The starting design is a nanobody with no settled way of sitting on its target, a bacterial type II toxin-antitoxin mRNA interferase of the RelE/StbE family. The structures and outcomes here are all computed predictions, untested by experiment.

Target: MKAYEIQLSTRAKKQLKKLNPQIRDNIIPEIQKLATERFPNQFKHLTKHITADYRLRIGDYRVLYDVYDEDKVVLILVVGHRRDVYR

Starting nanobody: EVQLVESGGGLVQPGGSLRLSCAASGVNSEYYLMGWFRQAPGKGREFVATHNLLFEGGRTNYADSVKGRFTISRDNAGNSVYLQMNSLRAEDTAVYYCLFSRSLTITPSSQYAYWGQGTQVTVSS

Modelled complex:
Amino acid sequence: MKAYEIQLSTRAKKQLKKLNPQIRDNIIPEIQKLATERFPNQFKHLTKHITADYRLRIGDYRVLYDVYDEDKVVLILVVGHRRDVYR
Amino acid sequence: EVQLVESGGGLVQPGGSLRLSCAASGVNSEYYLMGWFRQAPGKGREFVATHNLLFEGGRTNYADSVKGRFTISRDNAGNSVYLQMNSLRAEDTAVYYCLFSRSLTITPSSQYAYWGQGTQVTVSS
């Protein structure tokens, strides 16, 4: 079983730090699961979105990410409330 | 350039204590995951402890084999990480490596973390 490294962009890290601490502490473990399951049931491939290739749904929050299979990296690009994250 | 220097290793009797230090240069707030791995002779690197600053107040995690005996901590500036090792046992004998990382996941062979060169800990009567 091969785990991927999960990296946060500068934007995603800042967005996580600004979230309510309880929400942040609930989101981080779900992001960490992407290391062993890059496409969980709550993911979606974003064919029209230029910011990221995929999204992970966590309640009202969204995590936008790319997957780099050659480097074995999941890059978290955006984290936020569903109203804000697609802009 | 990130540079990590471990210190504090040595020879100690079973039941004794050691405090390992890791001084980092070239790190900033983007390196929110820090920790310790160890490698015993003839074995791969094994997880010991992590401290993750993305969680509120920081979150520590420990390997089951060291829980209650080892404590990870850091200085307020975040440039150093420590491992207090109490009640040492012969099976704790290993080279201990510190790490700083921007990754939320760390494997024993991670290419995306910065690792120190290691400090030897030997527990022997």

Residues are numbered sequentially along each chain, without an antibody numbering scheme. Every change is made in the binder's current lead, initially the starting design.

What does L104Y, in CDR3, do? The candidate scores below the start. Neither the leucine nor the larger tyrosine gives a dependable pose, so contacts cannot say why.

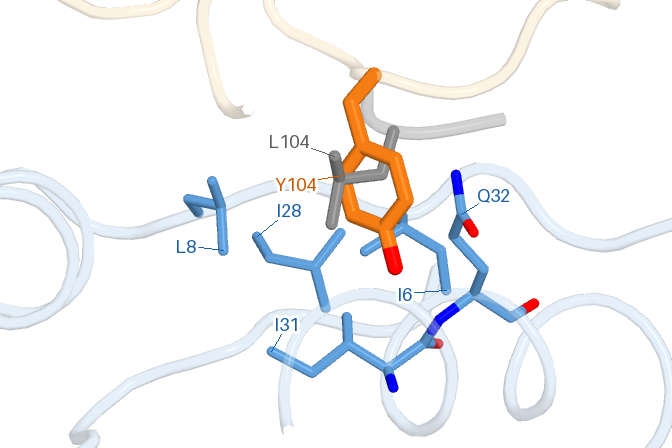
L104Y near target Ile6, Leu8 and Ile28, with the old side chain gray, the new one orange and target residues blue. Each close-up shows one of several predicted models, with close polar atoms joined by dashes; the text goes by what most predictions agree on, which may be fewer bonds.

How about S103E with T105V? This pair also ranks lower. CDR3 gains a negative charge and loses two hydroxyls, and the binder's placement stays uncertain.

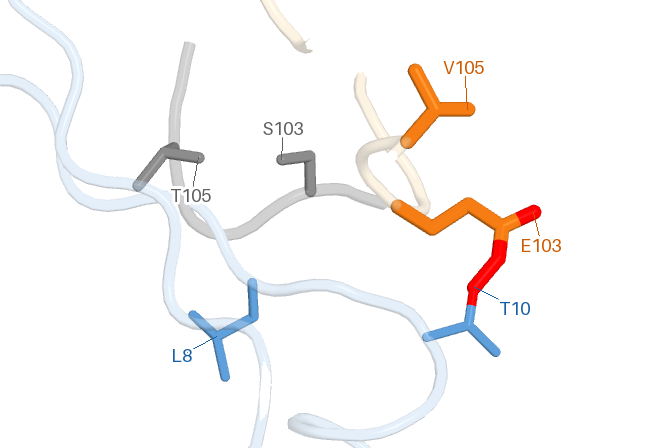
S103E and T105V near target Leu8 and Thr10, with the old binder laid onto the new pose.

What follows from F55R, in CDR2? It scores below the start. A flexible cation replaces an aromatic ring, with no trustworthy interface on either side to compare.

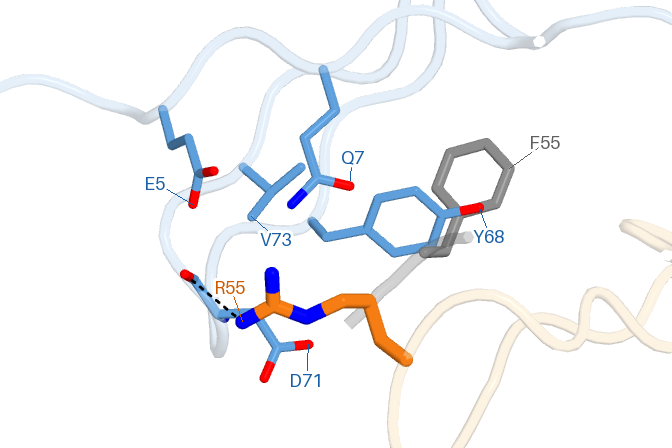
F55R near target Glu5, Tyr68 and Asp71, with the old binder laid onto the new pose.

And Y32N, in CDR1? It ranks higher and becomes the current lead. A definite pose emerges, with the binder's Asn32 hydrogen-bonding to Lys13 on a target helix. The small amide may suit that lysine better than the bulky tyrosine does.

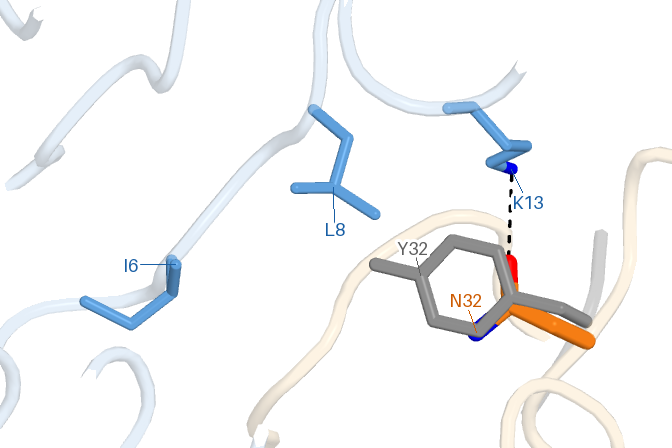
Y32N with target Ile6, Leu8 and Lys13.

What happens with R59Y and L104T? The candidate falls far below the lead. In the lead, Arg59 of CDR2 only grazes the target's Asp25 and Pro29. Leu104 does much more, pairing its backbone with the target's strand at Ile6 and nestling against Ile6, Ile28, Ile31 and Gln32. The pose dissolves, plausibly because threonine is too short and polar for that spot, though either change could be responsible.

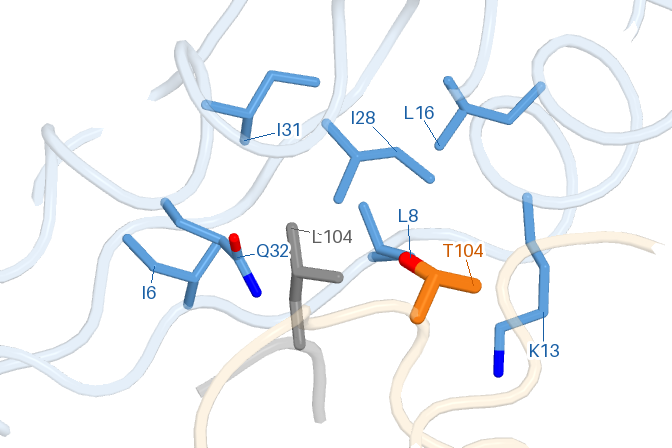
L104T laid onto the earlier pose, near target Ile6, Ile28 and Ile31.

Does Y112T, in CDR3, make a difference? It ranks far lower. The binder's Tyr112 lies against the target's strand residues Glu5 and Val73, and with threonine the placement becomes unreliable. Lost ring packing may contribute, but need not be the whole explanation.

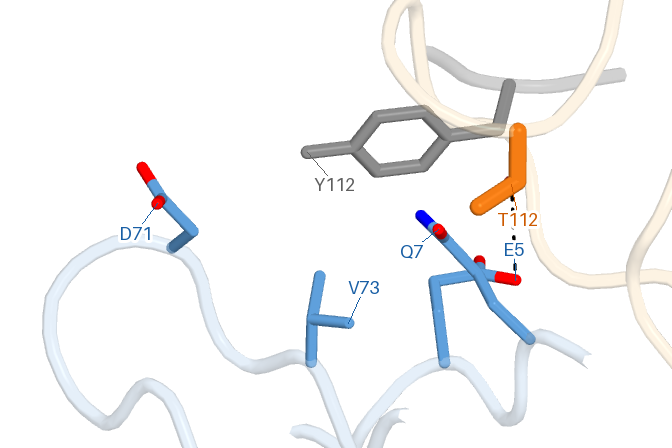
Y112T with target Glu5 and Val73.

Where do L54D and L104F lead? To a score far below the lead. Leu54 of CDR2 rests on the target's Lys17 while its backbone bonds to Arg24. Aspartate offers a complementary charge but less nonpolar surface, and phenylalanine may crowd Leu104's site. No clear pose survives, and the two effects cannot be separated.

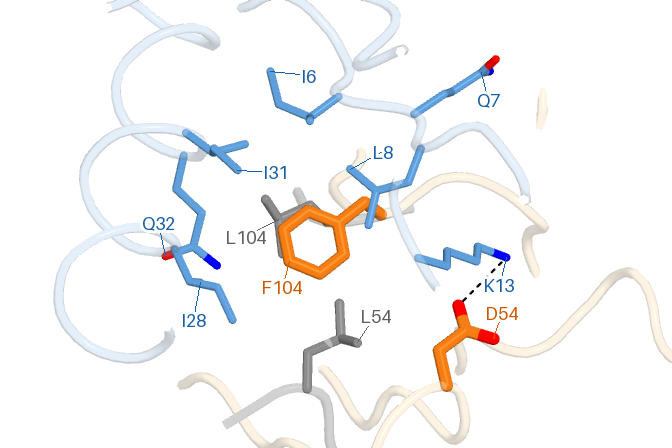
L104F and L54D, with target Ile6, Lys13 and Ile28.

What about S110A, in CDR3? It ranks far lower. The binder's Ser110 hydrogen-bonds to the target's Glu5, and alanine leaves no convincing pose. Since only a hydroxyl is removed, that bond probably matters.

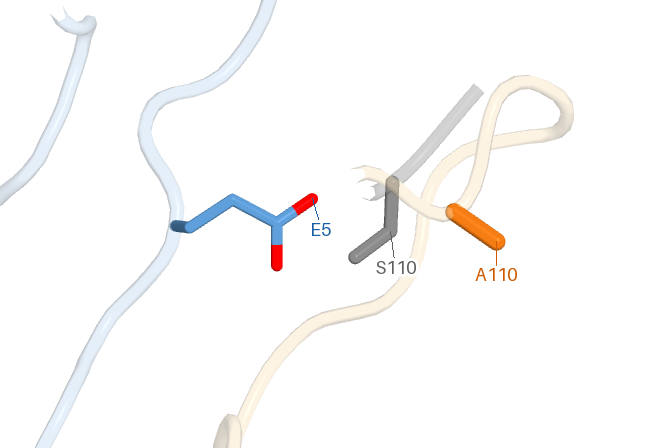
S110A with target Glu5.

How do N32I and F55L fare? Together they score far below the lead, and the pose is lost. Isoleucine cannot make Asn32's side-chain bond to the target's Lys13. Leucine, meanwhile, replaces the ring that Phe55 lays across Asp25, Ile28 and Pro29 of a target helix. Either loss might suffice.

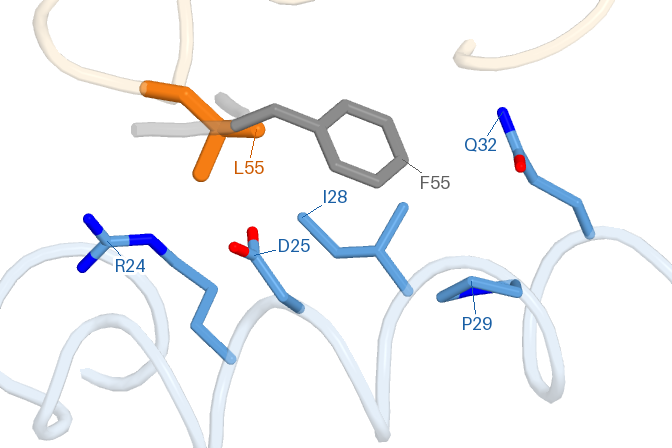
F55L with target Asp25, Ile28 and Pro29.

And F55Q with S110T? This candidate ranks far lower, with no stable placement. Glutamine gives up the same ring packing. Threonine keeps a hydroxyl for the target's Glu5, but its methyl could misalign it. Neither change is tested alone.

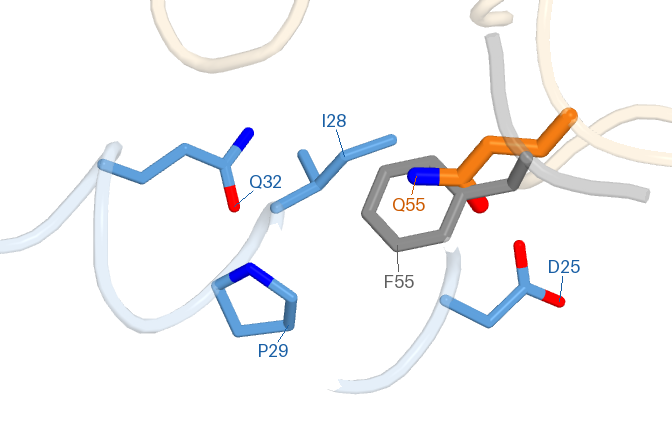
F55Q laid onto the earlier pose, near target Asp25, Ile28 and Pro29.

What does R102K do in CDR3? It scores above the lead and is kept. Arginine and lysine both reach the target's Lys13 through a backbone hydrogen bond, so the contacts leave the gain unexplained.

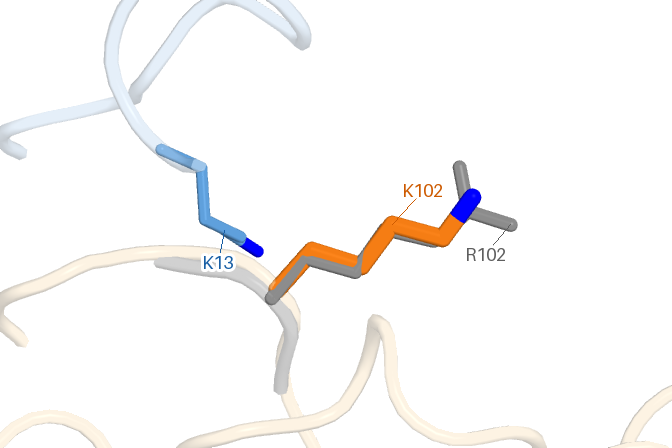
R102K with target Lys13.

How does the design respond to E30D and I106V? It ranks higher, and both are carried forward. In CDR1, Asp30 retains the backbone bond that Glu30 makes to the target's Lys13. In CDR3, Val106 brushes the target's Glu5, where isoleucine has no consistent contact. Both side chains shrink slightly, and neither can claim the credit alone.

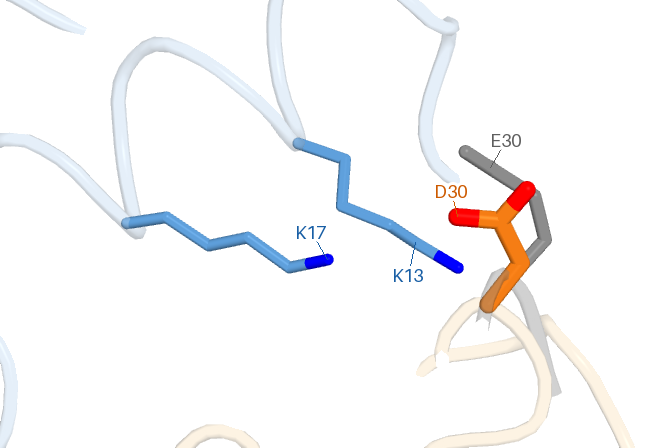
E30D with target Lys13 and Lys17.

What comes of S110R? A score far below the lead. Arginine could in principle pair with the target's Glu5, yet replacing Ser110 and its hydrogen bond unsettles the whole pose. The position seems to need a small, precisely placed donor.

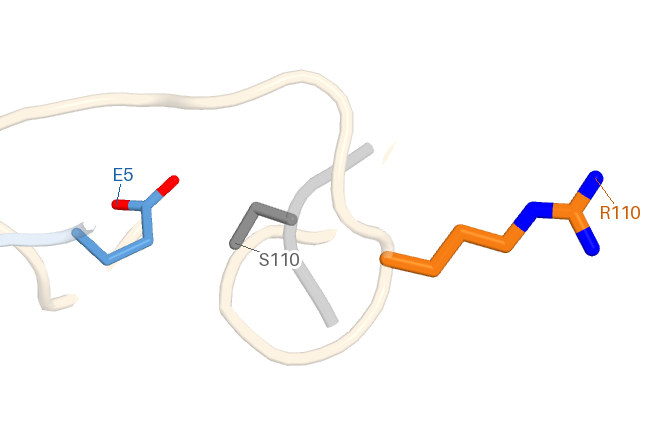
S110R with target Glu5.

What if L104G accompanies Y112R? The candidate ranks far lower and has no reliable pose. Glycine removes a side chain that now also touches the target's Leu8, and it may loosen the backbone bonded to Ile6 and Gln32. Arginine displaces the ring lying on the target's Glu5, Gln7 and Val73. Both could contribute.

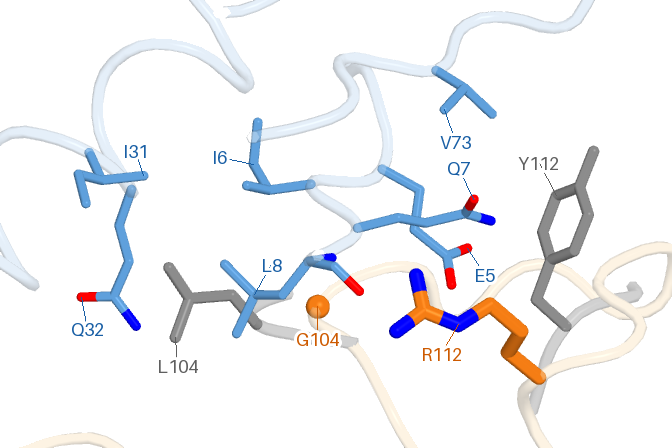
L104G and Y112R laid onto the earlier pose, near target Glu5, Ile6 and Val73.

How do F55Y and S103A compare? They score above the lead, and both stay. The binder's Tyr55 preserves the packing on the target's Asp25, Ile28 and Pro29 and adds a hydrogen bond to Gln32. Ala103 gives up serine's bond to the target's Glu5 but still leans on it. Nearby, the binder's Thr107 gains packing on the target's Tyr4, while Thr105 loses a bond to the Ile6 backbone and its contact with Gln32. Tyrosine's hydroxyl is a plausible source of the gain, but is not isolated.

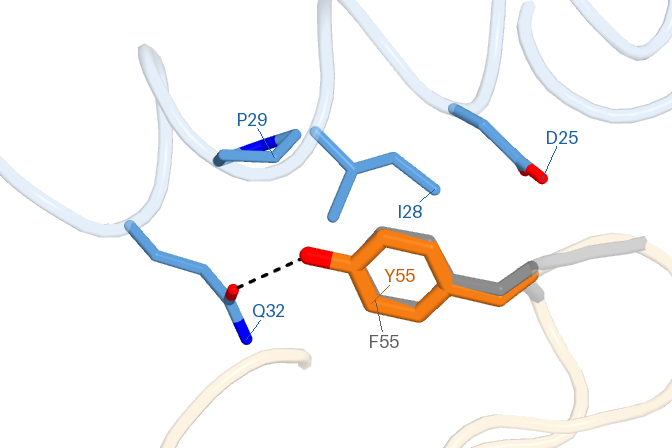
F55Y with target Asp25, Ile28, Pro29 and Gln32.

What results from D30Y with L104Y? The pair ranks far lower, leaving the pose in doubt. The binder's Asp30 bonds to the target's Lys13 through its backbone, which tyrosine could also supply. Suspicion therefore leans toward a ring that fits Leu104's site poorly, without clearing D30Y.

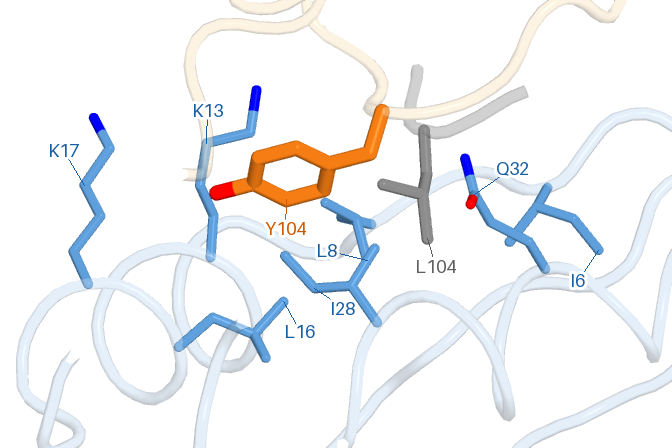
L104Y laid onto the earlier pose, near target Ile6, Leu8 and Ile28.

And L104Q by itself? It scores far below the lead. Glutamine is near leucine in size, but would put a polar amide among the target's Ile6, Leu8, Ile28 and Ile31. The pose is lost with this single change, suggesting that the site needs nonpolar character as well as fit.

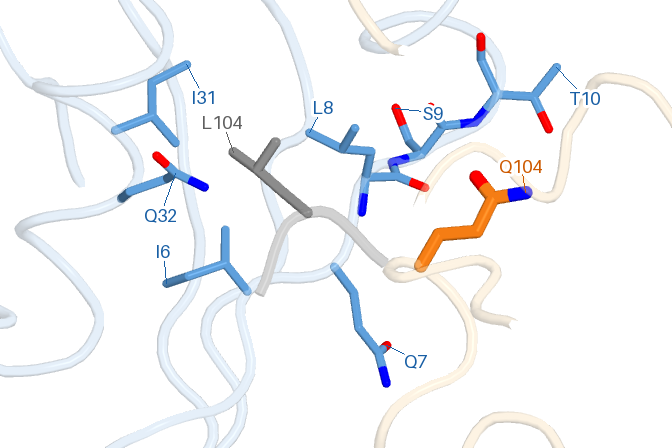
L104Q laid onto the earlier pose, near target Ile6, Leu8 and Ile31.

Where do R59I and L104K land? Far below the lead, without a credible pose. The binder's Arg59 only skims the target's Pro29, so the likelier cause is lysine bringing a charge into Leu104's greasy site, though the pairing leaves this unproven.

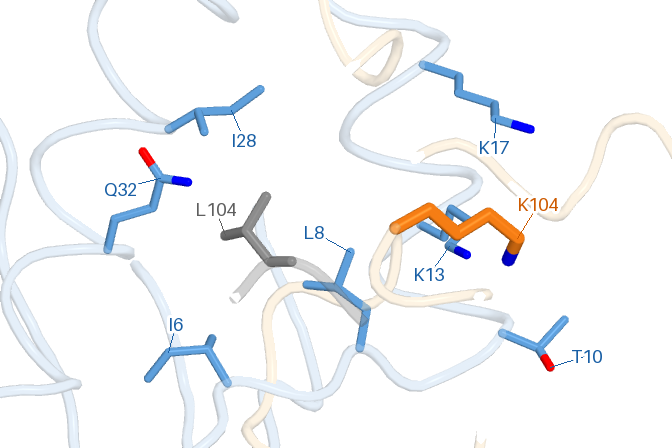
L104K laid onto the earlier pose, near target Ile6, Leu8 and Ile28.

What do D30S and Y112S bring? The candidate ranks about level with the lead, and neither is kept. The binder's Ser30 maintains the backbone bond to the target's Lys13. Ser112 trades tyrosine's packing on the target's Glu5 and Val73 for a hydrogen bond to Glu5. The ring is thus dispensable here, perhaps because serine can orient its hydroxyl in a way that branched threonine could not in the earlier design.

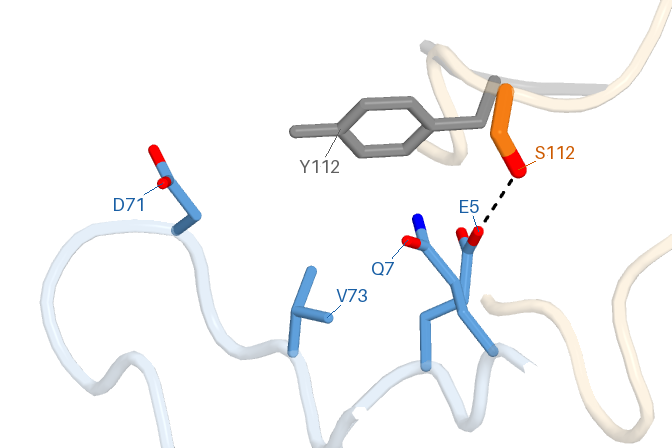
Y112S with target Glu5 and Val73.

The best design carries E30D, Y32N, F55Y, R102K, S103A and I106V. It ranks far higher than the start, and its predicted interface is well defined.

Final nanobody: EVQLVESGGGLVQPGGSLRLSCAASGVNSDYNLMGWFRQAPGKGREFVATHNLLYEGGRTNYADSVKGRFTISRDNAGNSVYLQMNSLRAEDTAVYYCLFSKALTVTPSSQYAYWGQGTQVTVSS

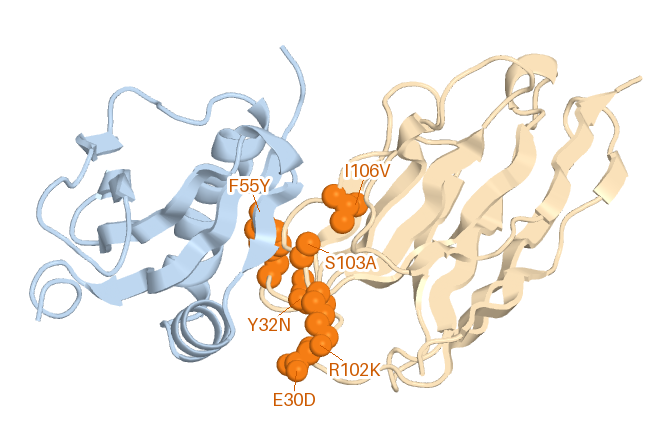
The final complex, target pale blue and binder pale orange, with side chains that differ from the start as orange spheres.

What, then, does this target want? The predictions favor a CDR3 whose backbone pairs with the target's Ile6 through binder positions 104 and 105, with Leu104 tucked among the target's Ile6, Leu8, Ile28 and Ile31. Every candidate with a smaller, aromatic, polar or charged residue there ranks lower, although most carry a second change.

Along the target's helices, the predictions favor Asn32 bonding to Lys13, supported by the backbones of binder residues 30 and 102. They also favor an aromatic ring at binder position 55 over the target's Asp25, Ile28 and Pro29, with tyrosine reaching Gln32. Beside it, the binder's Leu54 rests on the target's Lys17, and its Glu56, never varied, forms a salt bridge with Arg24.

Around the target's Glu5, the binder's Ser110 is best kept, and position 112 accepts packing tyrosine or, alongside D30S, hydrogen-bonding serine. The predictions argue against threonine at 112, alanine or arginine at 110, and replacing Leu104.